# Single and Combined Substitutions in a 74-Residue Minibinder against an NTF2-Like Protein

The target is an NTF2-like protein from leotiomyceta.

Target sequence: MSTHATPHQLTMRLMEFLNTGDDSIADEIISDNYNEIDKNTVPGASHSNGKSGVKAQVHVMRAAFPDGHWEVQQYIELPEEGRIATQDLWTGTHLGPFMGVPATGKKIHVLAFAFSKMQDGKIIESNMMFDKLGLLQQLGVERIPLF

Starting binder sequence: SEAMKKMIESFLDVAKGMEPEYAASYARAKAEKFLKEYGESGEPSEEEIEELAKKLIKLLEEELERQKKKKKKQ

Predicted complex (target, then binder):
Amino acid sequence: MSTHATPHQLTMRLMEFLNTGDDSIADEIISDNYNEIDKNTVPGASHSNGKSGVKAQVHVMRAAFPDGHWEVQQYIELPEEGRIATQDLWTGTHLGPFMGVPATGKKIHVLAFAFSKMQDGKIIESNMMFDKLGLLQQLGVERIPLF
Amino acid sequence: SEAMKKMIESFLDVAKGMEPEYAASYARAKAEKFLKEYGESGEPSEEEIEELAKKLIKLLEEELERQKKKKKKQ
């Protein structure tokens, strides 16, 4: 039996980090050599690399949605490569600035998808996207700028 | 205090990756959480939260300025 956390265990711990903002969980599960493929996943949190960048993204989301909750809905593992994919549901109440929108008090129900690579009991790579258009529409934004 | 020092170090490490408006939001949230956990009251005043948040932002601005100077010398 491996002495490392399994990919599924790492995924569940990541959800706990997302749901609590407890940085000690990030220190436990994210590699010091972590690579984030898309640094613009959470707009406004793109200036740091590595583990600090993950923490910045999580804390921007939690400041905007303090009751935010992330739930894994689907989980697919490719164990020979240490890779996983998830479909997640992100819910919360919009109580702080996010994506250029001041707090609206509206609730969100947003799908997210992630591919991650795990090595030596740590997350070493991720690429995550959430439904940004749907989120903005749920906040009542009538015009969405084309980037 | 040691708790305060650790909170400041954690804040700076994370907030340096944020645009200013998000850093301000995060500073307020971090200050509120710290005061609820380590303050004498479980209900910190708005003034106490804002005062600590302003100190955190000032420290962040100083840290970012130091990093700009290091990059120019390299």

Structures and outcomes alike are computed, not measured: each effect reported here rests on how well a structure prediction model rates the interface.

## 1. Val14Ile, Met18Val and Glu21Lys

The starting design is the first incumbent. This candidate changes three binder residues. Val14, on helix 1, sits against the target's Lys55, Ala56 and His59; Met18, in the following loop, covers Ala56 and Val60; Glu21, on helix 2, rests on Pro97. Computed binding goes down sharply, and the incumbent stays. The model no longer places the binder with confidence, so no new contacts can be read. Val18 is shorter than methionine and may fill less space, but the three effects cannot be separated.

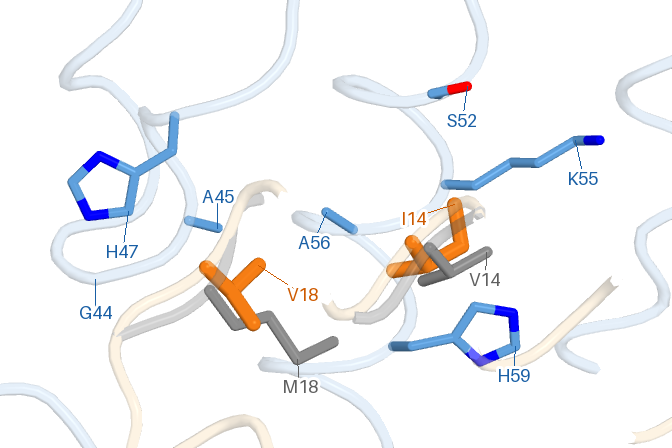
Close-up of Val14Ile and Met18Val on the earlier design's pose, with old side chains gray, new ones orange and target residues, including Lys55, Ala56 and His59, blue. These views use one predicted model apiece and draw its polar contacts as dashes; the discussion ignores those that don't recur across predictions.

## 2. Glu19Val

Glu19 lies in the loop between the binder's first two helices. Its backbone pairs with that of the target's Gly44, and the residue also packs against Gly44 and His47 and hydrogen-bonds to His47. With valine here, the candidate is a far poorer predicted binder, and the incumbent is kept. No dependable placement remains to show what Val19 touches. Valine has neither charge nor a polar group to offer His47, which probably contributes.

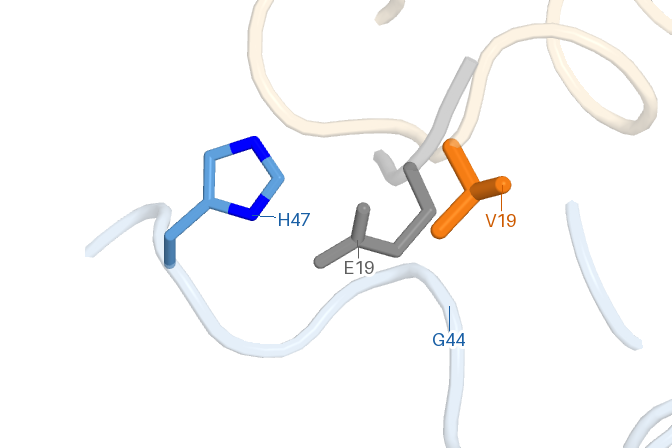
Close-up of Glu19Val with the target's Gly44 and His47.

## 3. Val14Ile, Met18Gln and Lys33Gln

Val14Ile returns, now beside Met18Gln and Lys33Gln. In the incumbent, Val14 touches Lys55, Ala56 and His59 of the target and Met18 touches Ala56 and Val60, while Lys33, on helix 2, has no steady partner. The combination is predicted to destabilize the complex severely, and none of it is carried forward. The new side chains have no reliable modelled position. Glutamine is more polar than methionine and likely suits the nonpolar Ala56 and Val60 less well, though the blame cannot be assigned to one substitution.

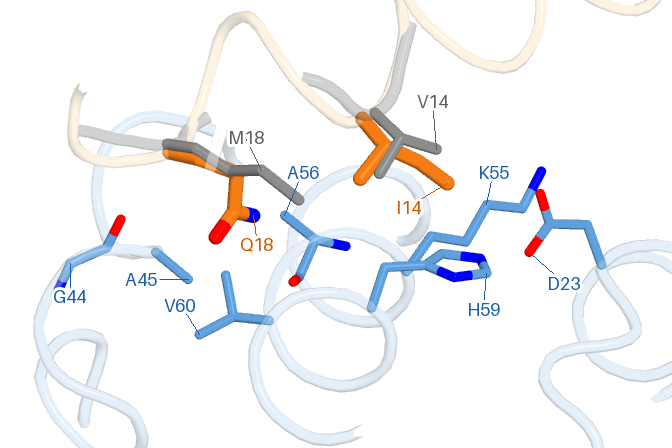
Close-up of Val14Ile and Met18Gln on the earlier design's pose, near the target's Lys55, Ala56, His59 and Val60.

## 4. Val14Ser, Glu19Lys and Glu21Pro

Three contact residues change together: Val14, against the target's Lys55, Ala56 and His59; Glu19, bonded to Gly44 and His47; and Glu21, against Pro97. The set is predicted to be highly damaging, and the incumbent remains. The model finds no trustworthy arrangement of the two chains. Serine is smaller and more polar than valine, lysine reverses the charge at position 19, and proline tends to disrupt helices. Any of these could be responsible.

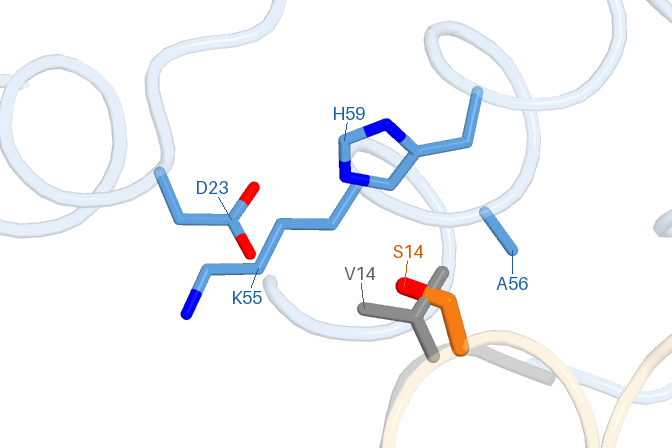
Close-up of Val14Ser with the target's Asp23, Lys55, Ala56 and His59.

## 5. Tyr26Arg

Tyr26, on helix 2, lies against the target's His59. Arginine replaces its aromatic ring with a long, positively charged chain. Computed binding goes down, and Tyr26 is retained. This time the pose can be read: Arg26 forms a salt bridge with Asp23 and both packs on and hydrogen-bonds to His59, while Tyr22 gains a hydrogen bond to the backbone of Pro97. Elsewhere, Val14 loses His59, and Gly17 loses its backbone bonds to His47 and Ser48. The new charge pairing apparently does not make up for these losses.

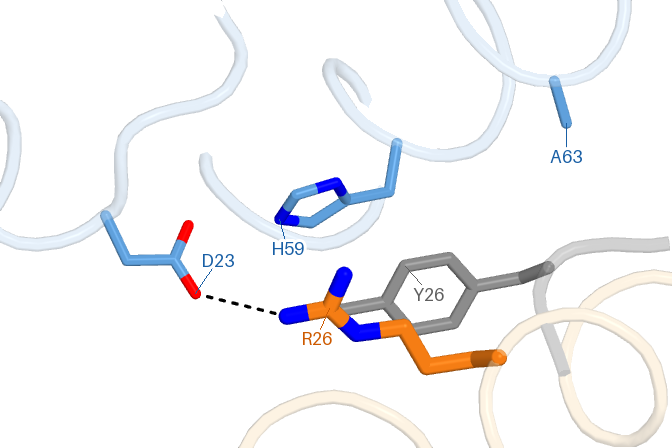
Close-up of Tyr26Arg with the target's Asp23, His59 and Ala63.

## 6. Met18Phe, Tyr22Phe and Tyr26Ser

In the incumbent, Met18 covers the target's Ala56 and Val60, Tyr22 packs on Gly44 and Val60 and hydrogen-bonds to the backbone of Met99, and Tyr26 lies on His59. This candidate replaces all three, and is a much poorer predicted binder; the incumbent is unchanged. Its contacts cannot be assigned with any certainty. Phenylalanine at 22 lacks the hydroxyl needed for tyrosine's hydrogen bond, and serine at 26 lacks a ring, but the trial does not show which loss matters most.

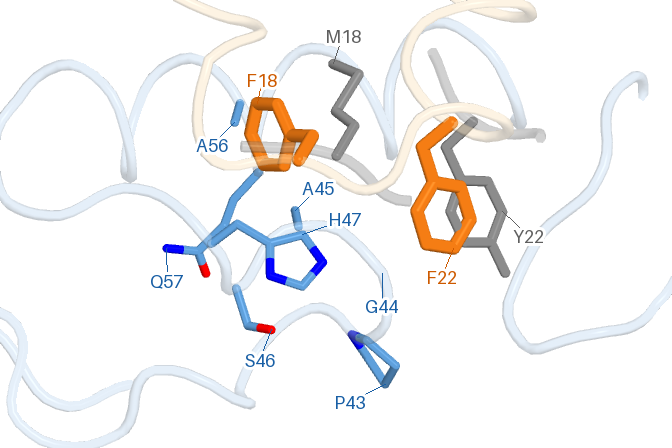
Close-up of Met18Phe and Tyr22Phe on the earlier design's pose, with target residues including Gly44, His47 and Ala56.

## 7. Asp13Phe, Met18Gly and Tyr22Ser

Asp13, on helix 1, hydrogen-bonds to the target's Ser52. It changes here together with Met18, which touches Ala56 and Val60, and Tyr22, which touches Gly44, Val60 and the backbone of Met99. The candidate is predicted to destabilize the complex strongly, and the incumbent stands. Again the model cannot settle on a pose. Glycine and serine remove most of the side-chain bulk at 18 and 22, a likely cost, although Asp13Phe may also contribute.

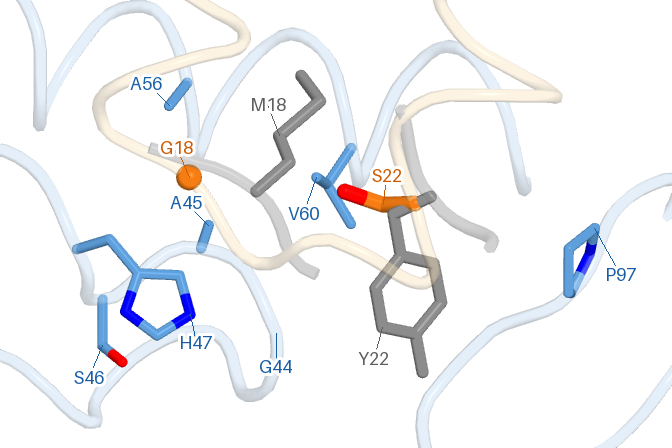
Close-up of Met18Gly and Tyr22Ser on the earlier design's pose, with target residues including Gly44, Ala56, Val60 and Pro97.

## 8. Glu19Met

Position 19 is tested alone again, with methionine in place of the glutamate that meets the target's Gly44 and His47. The substitution is predicted to be severely damaging, and Glu19 stays. The modelled placement is too uncertain to list replacement contacts. Methionine is long and flexible but uncharged, so the loss of glutamate's negative charge is a plausible cause.

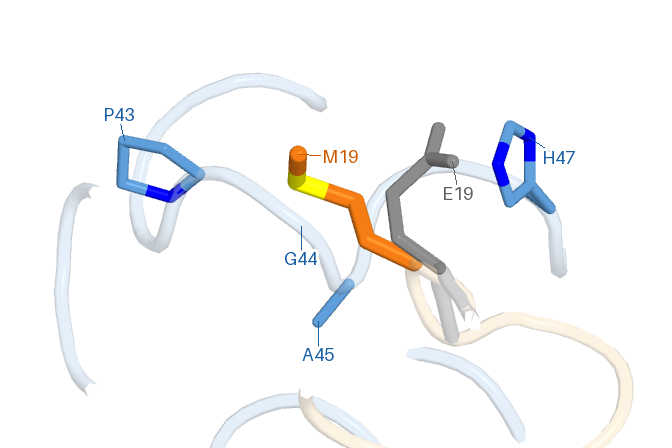
Close-up of Glu19Met on the earlier design's pose, with the target's Pro43, Gly44, Ala45 and His47.

## 9. Ser25Val

Ser25, on helix 2, rests on the target's Pro97. Valine is more hydrophobic and slightly larger. This candidate is a better predicted binder, and becomes the incumbent, so Val25 is carried forward. Val25 now packs on Ala63. Around it, Tyr22 hydrogen-bonds to the backbone of Pro97, Tyr26 hydrogen-bonds to Asp23, and Lys30 forms a salt bridge with Asp23. Some contacts disappear: Val14 with His59, Gly17 with His47, and Met18 with Val60. The nonpolar pairing of Val25 with Ala63 probably helps, alongside the new polar contacts.

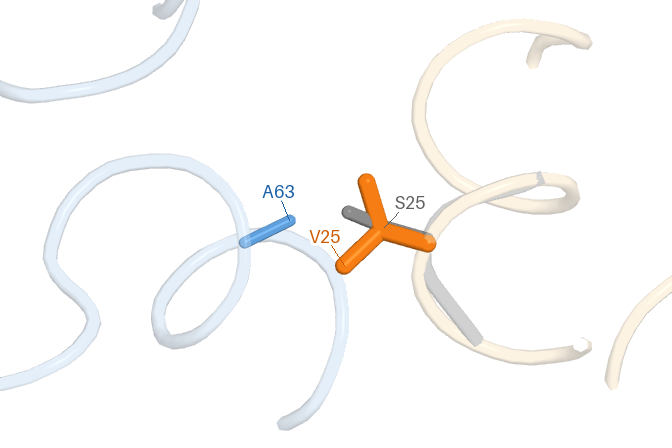
Close-up of Ser25Val, with the old binder laid onto the new pose, and the target's Ala63.

## 10. Tyr22Val

In the new incumbent, Tyr22 packs on the target's Gly44, Val60 and Pro97 and hydrogen-bonds to the backbone of Pro97. Valine in its place sends computed binding down, and the tyrosine is kept. Val22 reaches Val60 and Ala63 only, and Glu19 loses its contacts with Gly44. Valine has neither the aromatic ring nor the hydroxyl, which plausibly explains the poorer result.

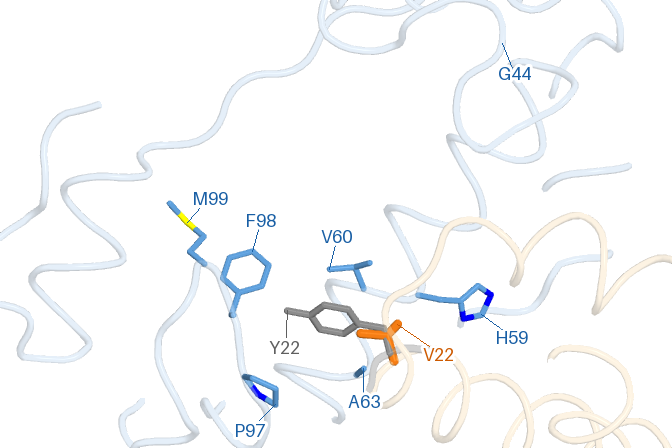
Close-up of Tyr22Val with target residues including Gly44, Val60, Ala63 and Pro97.

## 11. Glu19Leu

Glu19 still pairs through its backbone with the target's Gly44 and packs on it, but no longer contacts His47. Leucine here is predicted to be extremely damaging, and the incumbent is retained. The model offers no firm pose for the variant. As with valine and methionine, a neutral, greasy side chain replaces an acidic one, and the missing charge may again be the cause.

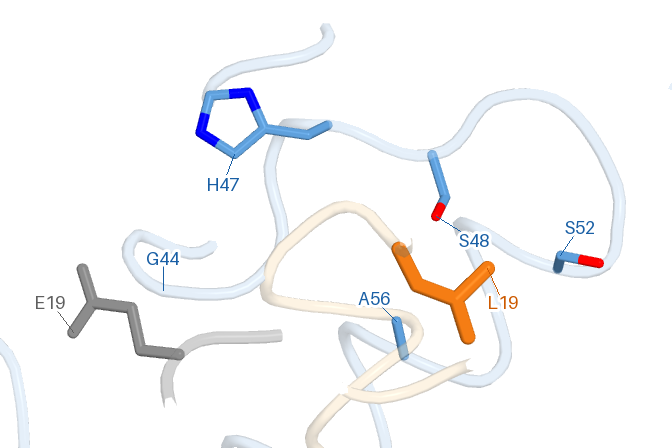
Close-up of Glu19Leu on the earlier design's pose, with target residues including Gly44, His47 and Ser52.

## 12. Val14Ile, Tyr22Phe and Lys55Leu

Here Val14, against the target's Lys55 and Ala56, and Tyr22, against Gly44, Val60 and Pro97, change along with the binder's own Lys55, a helix 3 residue with no steady target contact. Computed binding falls steeply, and the incumbent is unchanged. No new contact can be trusted. Phe22 keeps an aromatic ring but cannot make tyrosine's hydrogen bond to the backbone of Pro97. That may matter, but the two companion substitutions leave it unproven.

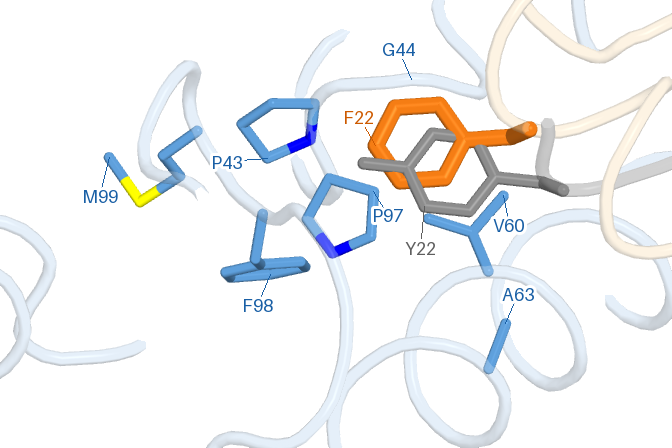
Close-up of Tyr22Phe with target residues including Gly44, Val60, Ala63 and Pro97.

## 13. Tyr22Trp

Tryptophan replaces Tyr22 alone, at the position that touches the target's Gly44, Val60 and Pro97 and bonds to the Pro97 backbone. It makes a far poorer predicted binder, and Tyr22 remains. The interface is no longer modelled with confidence. Tryptophan is aromatic but bulkier than tyrosine and lacks its hydroxyl, so size, lost polarity or both may be at fault.

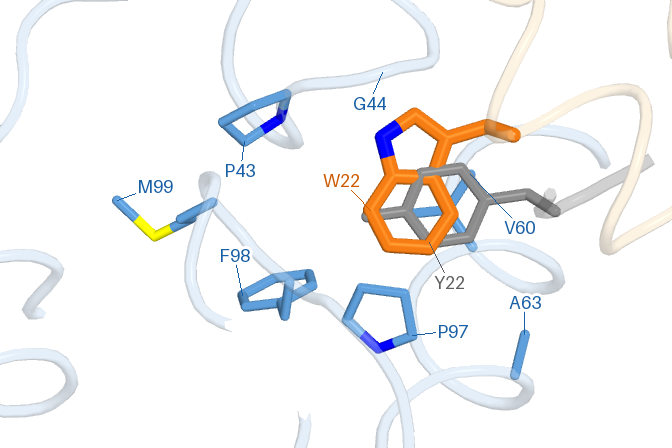
Close-up of Tyr22Trp with target residues including Gly44, Val60, Ala63 and Pro97.

## 14. Glu19Tyr

Tyrosine now takes the place of Glu19, whose incumbent contacts are all with the target's Gly44. The substitution is predicted to destabilize the complex greatly, and is not kept. Tyr19 retains both the backbone pairing and the packing with Gly44, yet the binder as a whole shifts on the target. The local contacts therefore do not explain the size of the drop; the lost negative charge is one possibility.

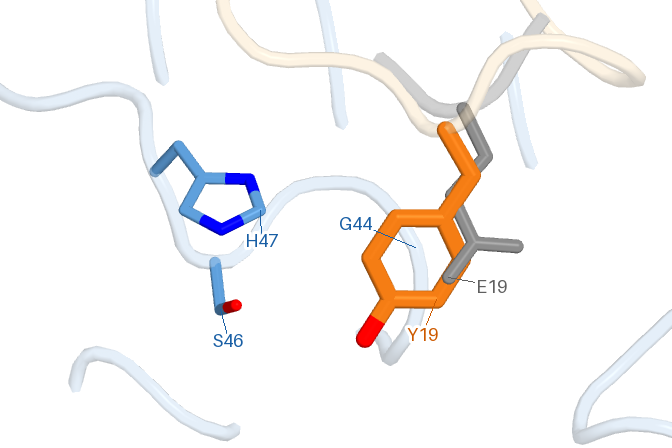
Close-up of Glu19Tyr with the target's Gly44, Ser46 and His47.

## 15. Ala24Lys, Ala29Lys and Glu43Asn

None of these three binder residues has a steady target contact in the incumbent: Ala24 and Ala29 are on helix 2, and Glu43 is in a loop. Together the substitutions are predicted to stabilize the complex, and all three are carried forward in a new incumbent. Lys24 and Asn43 still touch nothing steadily, and Lys29 comes near the target's Arg62, a like charge that should be mildly unfavorable. Gly17 regains backbone pairing with Ser46. The contacts do not otherwise account for the gain, nor show which substitution brings it.

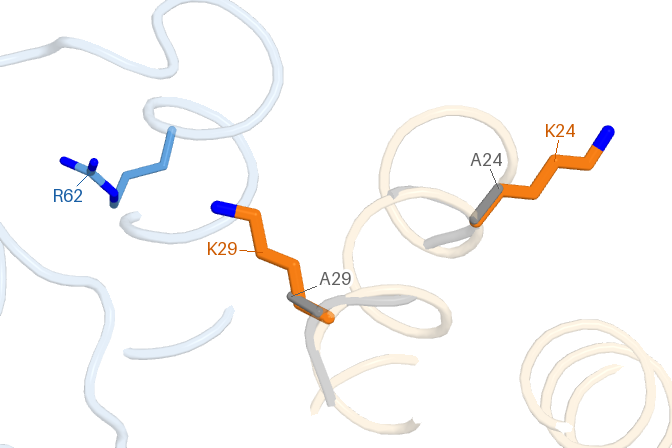
Close-up of Ala24Lys and Ala29Lys with the target's Arg62.

## 16. Glu21Gln

Glu21 rests on the target's Pro97. Glutamine has a similar size but no charge. The substitution is predicted to be tolerated, with computed binding essentially level, and the incumbent keeps Glu21. Gln21 packs on Pro97 just as glutamate does, which suggests that the charge adds little at this nonpolar contact.

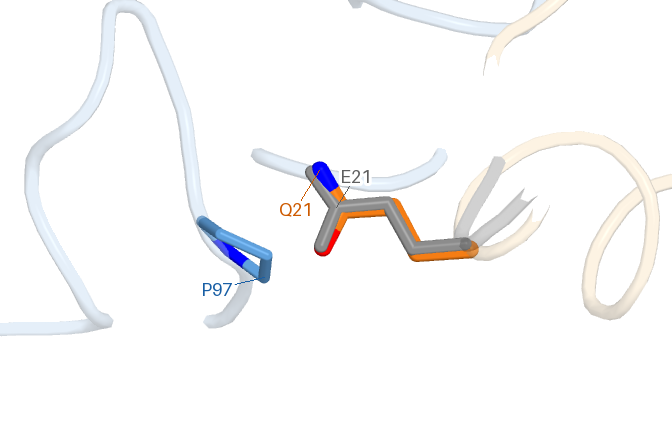
Close-up of Glu21Gln with the target's Pro97.

## 17. Asp13Glu, Glu19Arg and Glu21Gln

Glu21Gln is now joined by Asp13Glu, at a residue that only grazes the target's Ser52, and by Glu19Arg, at the Gly44 contact. The combination is a drastically poorer predicted binder, and the incumbent stays. Its pose is unreliable. Since Gln21 alone is neutral, suspicion falls on the other two, and reversing the charge at position 19 is the more likely cause, though not an isolated one.

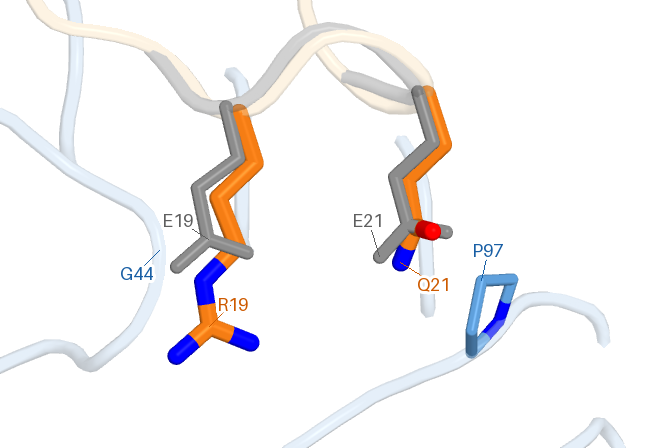
Close-up of Glu19Arg and Glu21Gln on the earlier design's pose, with the target's Gly44 and Pro97.

## 18. Tyr22His

Histidine replaces Tyr22, which packs on the target's Gly44, Val60 and Pro97 and bonds to the backbone of Pro97. Computed binding goes down, and tyrosine is retained. His22 keeps the hydrogen bond and packs on Val60 and Ala63, while Asp13 regains its bond to Ser52. Packing on Gly44 and Pro97 is gone. The smaller, more polar ring probably covers this surface less well, and the preserved hydrogen bond does not compensate.

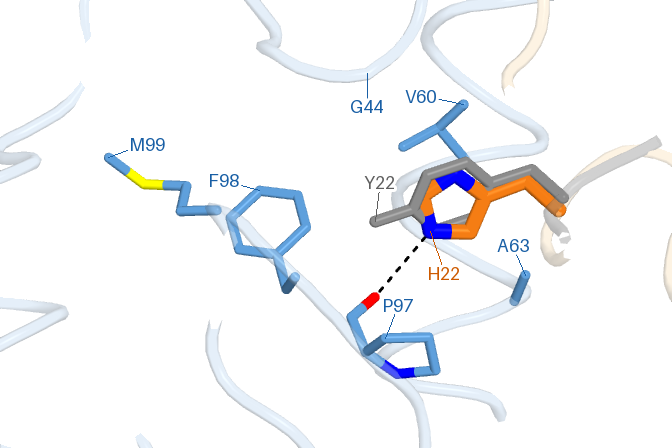
Close-up of Tyr22His with target residues including Gly44, Val60, Ala63 and Pro97.

## 19. Glu21Leu

Leucine replaces Glu21 at the target's Pro97, trading an acidic side chain for a hydrophobic one. Computed binding is practically unchanged, and the incumbent keeps its glutamate. Leu21 still packs on Pro97, and Tyr22 additionally touches Ala63. Because the contact with Pro97 survives, the position seems indifferent to this change in polarity.

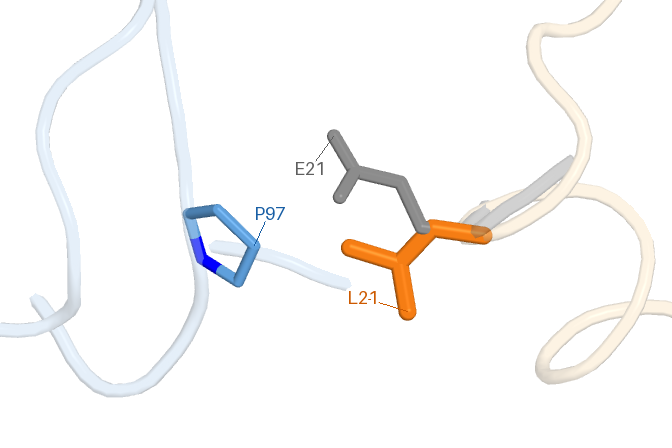
Close-up of Glu21Leu with the target's Pro97.

## The overall best and what this target wants

The best predicted binder is the starting design with Ser25Val, Ala24Lys, Ala29Lys and Glu43Asn, and its computed binding is far above the start.

Final binder sequence: SEAMKKMIESFLDVAKGMEPEYAKVYARKKAEKFLKEYGESGNPSEEEIEELAKKLIKLLEEELERQKKKKKKQ

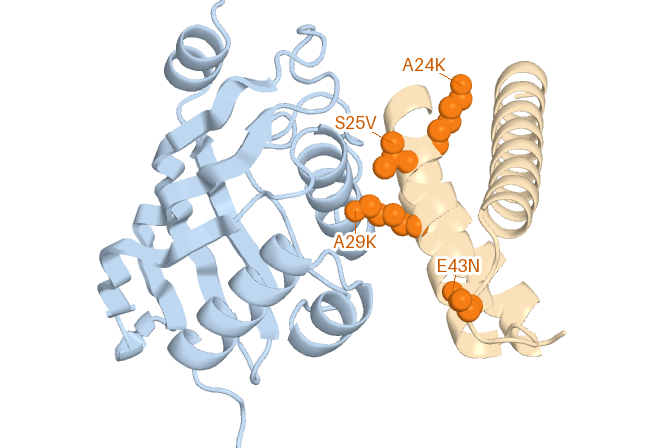
The whole final complex, with the target pale blue, the binder pale orange and the side chains that differ from the start shown as orange spheres.

The predictions favor keeping Glu19 in the loop facing the target's Gly44. Valine, methionine, leucine and tyrosine each fail badly there alone, and lysine and arginine appear only in failing combinations; an acidic side chain is the one consistent choice. Position 22 favors tyrosine, which joins an aromatic ring to a hydrogen-bonding hydroxyl between Gly44, Val60 and Pro97. Valine and histidine are worse and tryptophan much worse, while phenylalanine and serine are tested only in company.

At position 25, valine is preferred to serine, consistent with a small hydrophobic residue against Ala63. Tyr26 is preferred to arginine, and in the final model it contacts both Asp23 and His59. Val14 and Met18 supply nonpolar cover over the helix bearing Ala56, and every candidate that alters either one fails, but always with other substitutions present, so their individual importance is uncertain. The same doubt applies to Asp13.

Position 21 has more freedom: glutamine and leucine are both tolerated against Pro97, whereas lysine and proline are untested alone. Lysines along helix 2 may suit the target's acidic Asp22 and Asp23, since the final model pairs Lys33 with Asp22. The gain from Lys24, Lys29 and Asn43 belongs to the group, and Lys29 near Arg62 is not a contact to copy for its own sake. Above all, the predictions advise against neutral or basic replacements at 19 and against giving up the tyrosine at 22.